# Fitting an antibody Fv to a bacterial mercury transporter

A surface that carries both positive and negative charges is an awkward one to bind, because a side chain that suits one patch may repel the next, and burying a polar group costs it its water. The target here, a mercury transporter sequence from an Oscillospiraceae bacterium, poses this problem with lysines and glutamates near a histidine flanked by cysteines. All structures and effects below are computed, not measured, and come from comparing predicted interfaces.

Target: MKKEIKIDGMHCEHCAASVEKALSSLEGVKKVKVKLQKGIAKLDGEVSDEAIRSAVAEAGFTVTGIE

Starting Fv: VH: EVKLVESGGDLVKPGGSLKLSCAASGFTFSSYFMSWVRQTPDKRLEWVATIDYDDDEKYYPDSVKGRFTISRDNAKNTLYLQMSSLKSEDTAMYYCARLNPQDYTAMDYWGQGTTVTVSS VL: DIELTQSPSSLTVTAGEKVTMSCKSSQSLEFSGNGKKYLTWYQQKPGQPPKLLIYWASTRYSGVPDRFTGSGSGRDFTLTISSVQAEDLAVYYCQNTLSNPRTFGAGTKLELK

Structure prediction before any mutation:
Amino acid sequence: MKKEIKIDGMHCEHCAASVEKALSSLEGVKKVKVKLQKGIAKLDGEVSDEAIRSAVAEAGFTVTGIE
Amino acid sequence: EVKLVESGGDLVKPGGSLKLSCAASGFTFSSYFMSWVRQTPDKRLEWVATIDYDDDEKYYPDSVKGRFTISRDNAKNTLYLQMSSLKSEDTAMYYCARLNPQDYTAMDYWGQGTTVTVSS
Amino acid sequence: DIELTQSPSSLTVTAGEKVTMSCKSSQSLEFSGNGKKYLTWYQQKPGQPPKLLIYWASTRYSGVPDRFTGSGSGRDFTLTISSVQAEDLAVYYCQNTLSNPRTFGAGTKLELK
């Protein structure tokens, strides 16, 4: 299952790396690709929207949409 | 075994163009950010370009912005550098490098390089 | 742009000696968001491309011998080789990996007597 996660506040490559690590650490995630200039993460795996929002918030950023 | 092989380096005149290639094998190419780095004759290293997974987001220093374009073809496991408006200061050994996915920044594998000489 | 000053420019030592080399940054290389220190070390042997030694100032890349130790914080970083071996003859480069442009130091050349 694939999701596109819109994330506010990622302004540098290290922000993107933090988000990628946080999302990749969730149970059920197979793959994460973060697009810094677009402000999104592409996630492949079986994971709840709540877990996604919590992981990104723990990394210091805000989810503004999940599709 | 991770392997990166650059090609396409040549002698060109100022103002000329050249396209470099880097053939990748031994890893899932589409899962990695890739960079070009050059080493000038005085042995200094200079970052030239970085590209994300999908031939999408691209980064350049001011010294080459507008003249160089990094690109990739994931179906062919190949990274490219299109160079135009070449200047003598672009003379260097050009390396293809894979970025460490832990931080997107450290270059954990480098190719052997291809030499570009810009001279009249 | 972040400037990196490596010192000394070259070292001549005897095999088995401890070697320390410095990389000083014009700005802090610490990222406040995660506390990581974005200073990277590479080794380049004659006729070869650079190889990654250390990232995040002190994290050894896989396969790097533990005689290589990175340390430092803020603007001041050190690469130490605890007992130099013949295969360690190389130029050692530090790199700013905090921000673009990803500038490199000029290198420290290690030679054996």

Numbering is sequential along each chain. Residues labelled heavy or light belong to the antibody, and all others to the target. Each step edits the incumbent, the best design so far, and is compared with it.

## Step 1: heavy D52S

Heavy Asp52, in CDR-H2, forms a salt bridge with Lys35 on a target strand. D52S is predicted to make the Fv bind far worse, and the incumbent stays. The variant has no reliable pose to inspect, but neutral serine cannot replace the charge pairing, which probably helps anchor this loop.

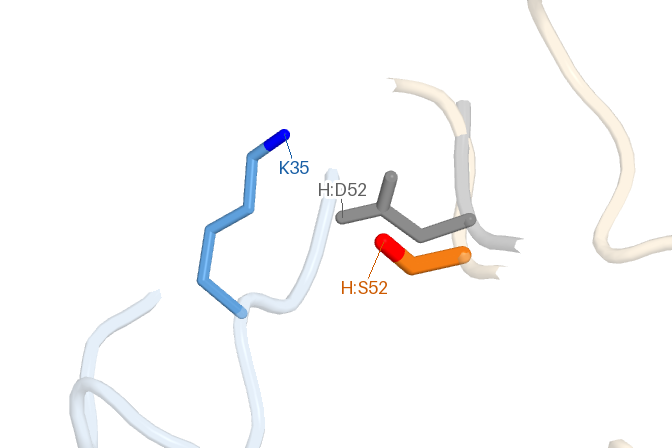
Heavy D52S beside Lys35, with the old side chain in gray, the new one in orange and target residues in blue. Here and below, any dashes link polar atoms that lie close in one sampled model; the discussion ignores those that don't recur across predictions.

## Step 2: light N100R

Light Asn100, in CDR-L3, only grazes Glu13. Introduced into the incumbent, N100R produces a predicted gain in binding and is carried forward. The arginine forms a salt bridge with Glu13, its length and positive charge apparently turning a marginal contact into a useful one.

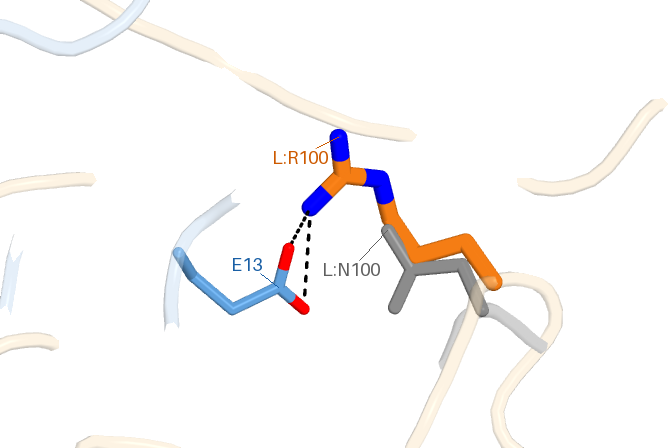
Light N100R beside Glu13.

## Step 3: light Y38F

Light Tyr38, in CDR-L1, rests against His14. Carrying Y38F, the Fv is expected to attach about as firmly, so the incumbent stands. Phenylalanine packs on His14 too, suggesting that the hydroxyl adds little.

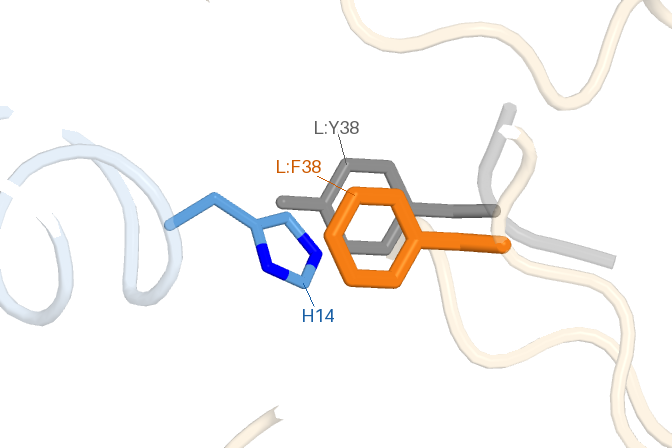
Light Y38F beside His14.

## Step 4: heavy D52S

Heavy Asp52 still pairs with Lys35 in the incumbent, which now has light Arg100. Here D52S makes modelled binding worse and is set aside. Serine finds no lasting contact. Although the backbone of heavy Ser30 gains a hydrogen bond to Lys33, heavy Asp54 loses its salt bridge to that lysine, and heavy Glu57 its hydrogen bond to the Lys38 backbone. Asp52 thus seems to steady its neighbours as well as supplying charge.

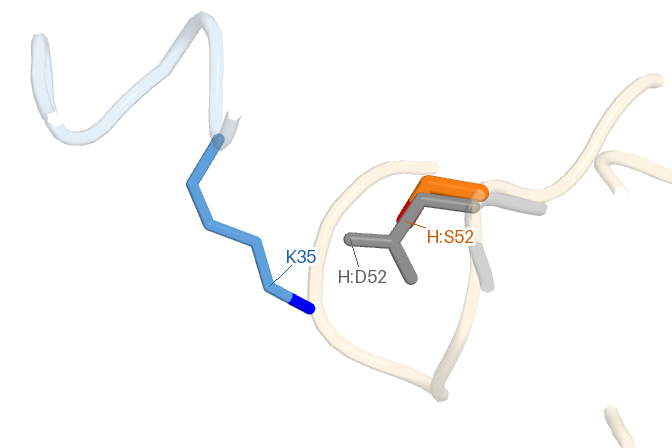
Heavy D52S beside Lys35.

## Step 5: heavy Q102I

Heavy Gln102, in CDR-H3, has no persistent contact with the target. Q102I produces essentially no change in predicted binding and is not kept. Isoleucine also stays clear of the target, so its hydrophobic surface has nothing there to cover. Light Phe31 loses contact with Cys15 at no evident cost.

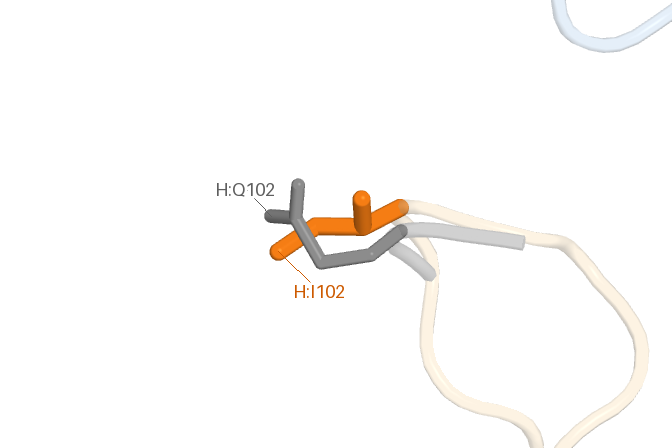
Heavy Q102I, with no target residue close enough to draw.

## Step 6: heavy Y104K and light F31W

Heavy Tyr104, in CDR-H3, packs on Ala17 and Glu20 and hydrogen-bonds to the latter. Light Phe31, in CDR-L1, covers Cys12, His14 and Cys15. Carrying both edits, the Fv is predicted to attach more firmly and becomes the incumbent.

The lysine keeps the Ala17 contact and forms a salt bridge with Glu20, while tryptophan covers the same residues as phenylalanine. Heavy Tyr53 also gains packing on Glu20. The charge pair and the broader ring are both plausible contributors, but their effects cannot be separated.

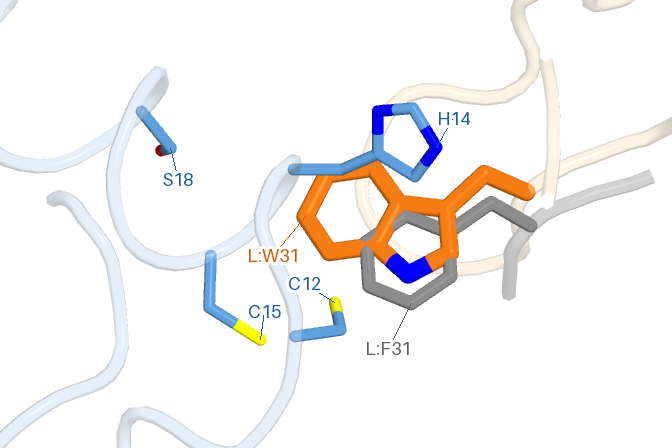
Light F31W beside Cys12, His14, Cys15 and Ser18.

## Step 7: heavy Y53K

Heavy Tyr53, in CDR-H2, hydrogen-bonds to Glu20 and packs against both it and Lys33. Y53K makes the Fv bind far worse in the prediction and is discarded. The new lysine scarcely reaches Glu20, and heavy Lys104 slips off Ala17. The likely problem is that the edit gives up the tyrosine's contacts while adding positive charge near Lys33 and heavy Lys104.

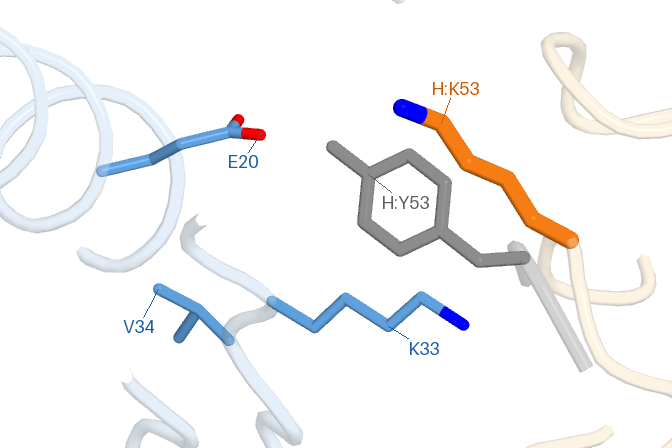
Heavy Y53K beside Glu20, Lys33 and Val34.

## Step 8: heavy Y53L and light Y38E

These edits replace the tyrosine between Glu20 and Lys33 and the one against His14. Together they produce a large predicted loss in binding, and neither is kept. No dependable pose emerges. Leucine cannot hydrogen-bond to Glu20, and glutamate offers His14 no ring, so either could be responsible.

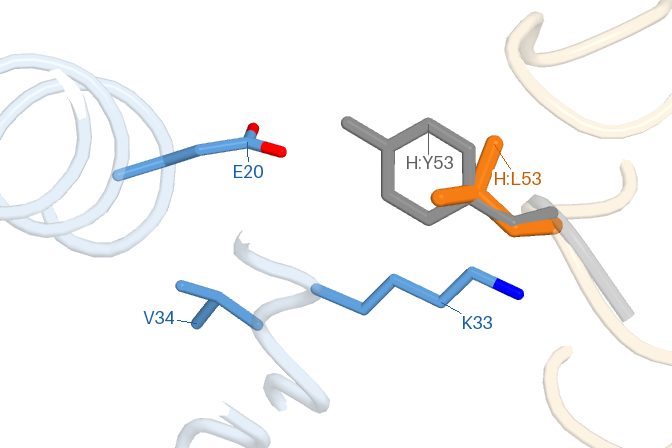
Heavy Y53L, laid onto the incumbent's pose, beside Glu20, Lys33 and Val34.

## Step 9: heavy Q102S

This edit shortens heavy Gln102, which has no regular partner on the target. Carrying Q102S, the Fv is expected to hold with much the same firmness, and the incumbent remains. Serine makes no lasting contact either, so this position appears to lie outside the working interface.

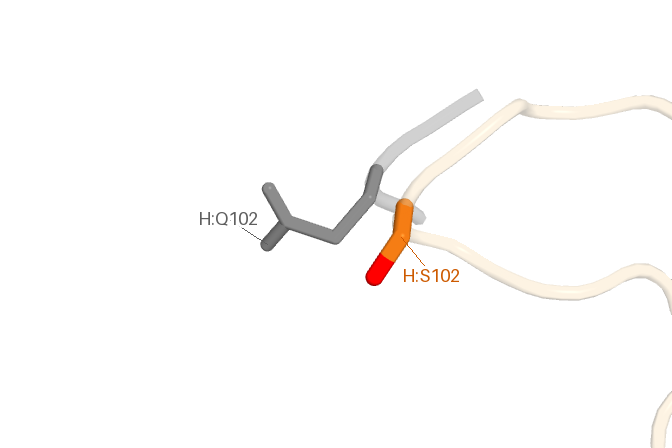
Heavy Q102S, with no target residue within drawing range.

## Step 10: heavy Y59F and light T97I/R102Q

Heavy Tyr59, in CDR-H2, packs on Gln37. In CDR-L3, light Thr97 hydrogen-bonds to His14 through its backbone, and light Arg102 forms a salt bridge with Glu13. The edits leave computed binding about the same and are not adopted.

Phenylalanine preserves the packing, isoleucine the backbone bond, and glutamine hydrogen-bonds to Glu13, while heavy Lys104 loses Ala17. The charge at light 102 may be dispensable because light Arg100 also pairs with Glu13, though offsetting effects could be hidden.

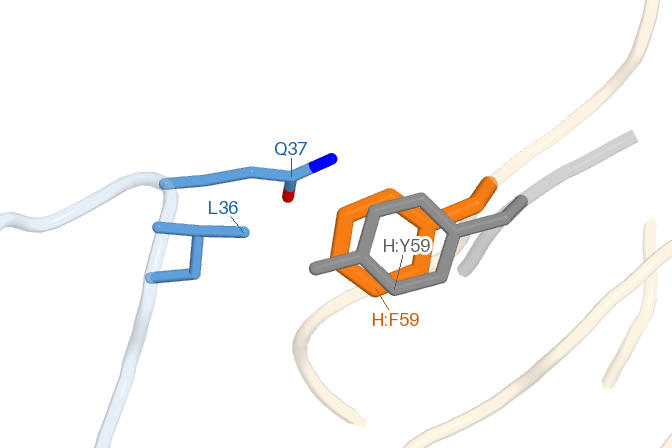
Heavy Y59F beside Leu36 and Gln37.

## Step 11: heavy D56G and light Y38E/L98Q

Heavy Asp56, in CDR-H2, makes salt bridges with Lys35 and Lys38. Light Tyr38 packs on His14, and the backbone of light Leu98, in CDR-L3, hydrogen-bonds to it. Introduced together, the edits produce a large loss in predicted binding and are dropped.

The complex cannot be modelled with confidence. Glycine removes a charge facing the lysines, while the light edits make the surroundings of His14 more polar. Y38E also appeared in step 8, which casts suspicion on it without isolating it.

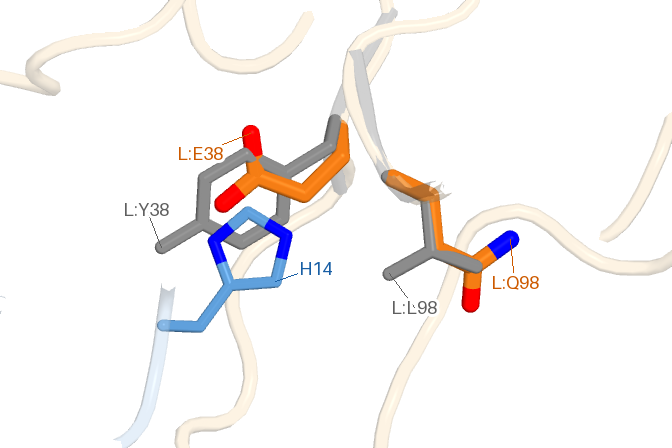
Light Y38E/L98Q, laid onto the incumbent's pose, beside His14.

## Step 12: heavy Y53E and light L98M/R102Y

Heavy Tyr53 contacts Glu20 and Lys33, light Leu98 meets His14 through its backbone, and light Arg102 pairs with Glu13. Carrying these edits, the Fv is predicted to attach more firmly, and it becomes the incumbent.

Methionine keeps the backbone bond and adds packing on His14. The new tyrosine both hydrogen-bonds to Glu13 and packs on it. Heavy Glu53 merely brushes Lys33, but heavy Asp54 now packs there, and light Trp31 reaches Ser18. Heavy Lys104 loses Ala17.

Closer packing around Glu13 and His14 may explain the gain, though no single edit can be credited. A ring at heavy 53 is evidently not essential in this combination, and glutamate may suit the nearby Lys33 better than lysine did.

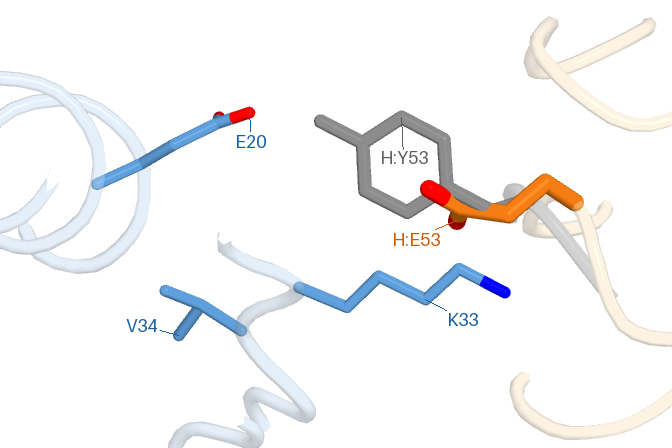
Heavy Y53E beside Glu20, Lys33 and Val34.

## Step 13: light M98N/Y102L

Light Met98 packs on His14, and light Tyr102 packs on and hydrogen-bonds to Glu13. M98N/Y102L is predicted to make the Fv bind far worse, so the incumbent stays.

Asparagine retains the backbone bond but trades packing for further hydrogen bonding to His14. Leucine hardly touches Glu13, although light Arg100 gains packing there. The new contacts apparently cannot repay the lost ones, and either edit may bear the cost.

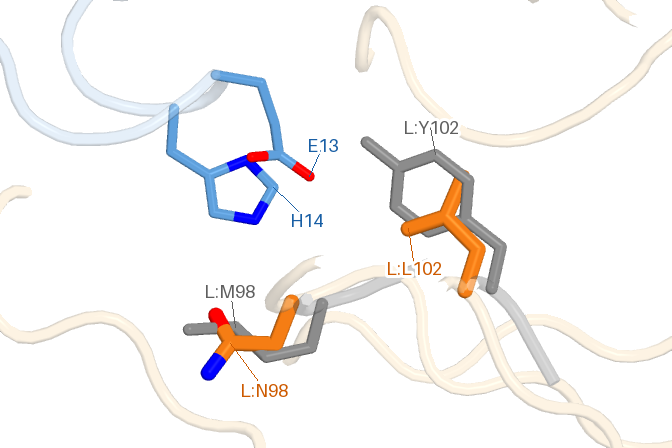
Light M98N/Y102L beside Glu13 and His14.

## Step 14: light Y38F

Light Tyr38 packs on His14, now alongside light Met98. In this incumbent, Y38F produces no appreciable change in modelled binding and is not retained. The ring contact survives, as in step 3.

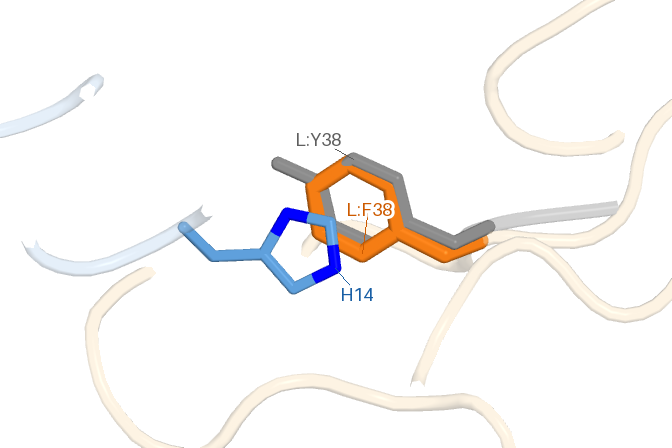
Light Y38F beside His14.

## Step 15: heavy Q102S and light E30L/Y38F

Heavy Gln102 and light Glu30, in CDR-L1, lack stable target contacts, while light Tyr38 touches His14. Carrying these edits, the Fv is expected to attach about as firmly, leaving the incumbent in place. Serine and leucine find no partners and phenylalanine keeps the packing, so the interface is little altered.

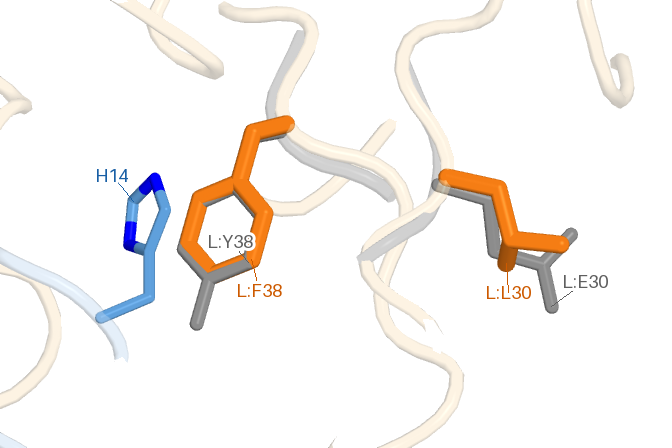
Light E30L/Y38F, with His14 drawn.

## Step 16: heavy Q102S and light Y38F

Of heavy Gln102 and light Tyr38, only the tyrosine reliably touches the target, at His14. The pair of edits makes no real difference to predicted binding and is not kept. Phenylalanine again packs on His14 and serine stays unengaged, consistent with each edit alone.

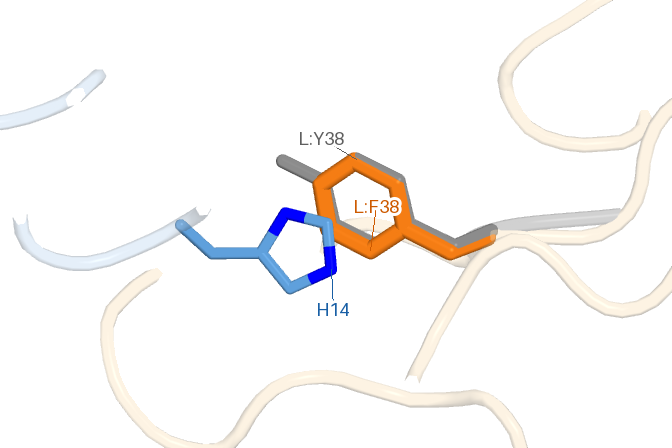
Light Y38F beside His14.

## The resulting Fv

The best design is that of step 12, carrying heavy Y53E/Y104K and light F31W/L98M/N100R/R102Y. It is predicted to bind far better than the starting Fv, with a confidently modelled interface.

Final Fv: VH: EVKLVESGGDLVKPGGSLKLSCAASGFTFSSYFMSWVRQTPDKRLEWVATIDEDDDEKYYPDSVKGRFTISRDNAKNTLYLQMSSLKSEDTAMYYCARLNPQDKTAMDYWGQGTTVTVSS VL: DIELTQSPSSLTVTAGEKVTMSCKSSQSLEWSGNGKKYLTWYQQKPGQPPKLLIYWASTRYSGVPDRFTGSGSGRDFTLTISSVQAEDLAVYYCQNTMSRPYTFGAGTKLELK

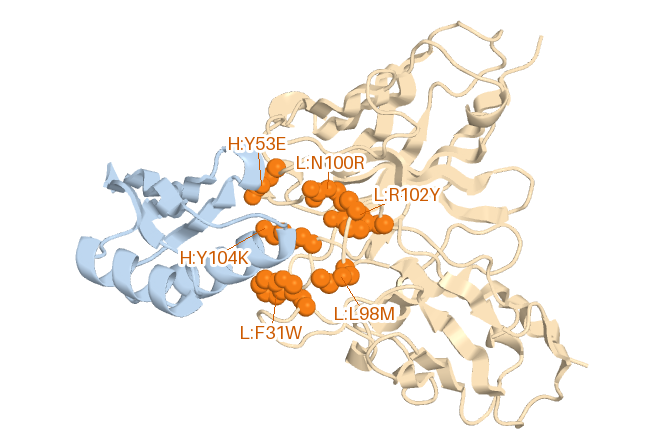
The whole complex, with the target in pale blue, the Fv in pale orange and side chains that differ from the start as orange spheres.

## What this target asks of a binder

The predictions favor matching charge patch by patch. Acidic heavy Asp52, Asp54 and Asp56 meet the cluster of Lys33, Lys35 and Lys38, with the most direct evidence for Asp52. Heavy Glu57, the backbone of heavy Lys58 and a ring at heavy 59 hold the stretch around Gln37. The target's glutamates take long basic side chains: light Arg100 for Glu13 and, on evidence from a paired edit, heavy Lys104 for Glu20.

Around His14, the models favor packing, with a large aromatic at light 31, tyrosine or phenylalanine at light 38, and methionine at light 98, supported by backbone hydrogen bonds from light 97 and 98. At light 102, they favor a side chain that can hydrogen-bond to Glu13, with tyrosine in the best design.

They argue against serine at heavy 52 and lysine at heavy 53 and, less certainly, against combinations that remove heavy Asp56, put glutamate at light 38, or give up the packing at light 98 and 102. The edits tried at heavy 102 and light 30, which make no lasting target contact, offer no predicted benefit.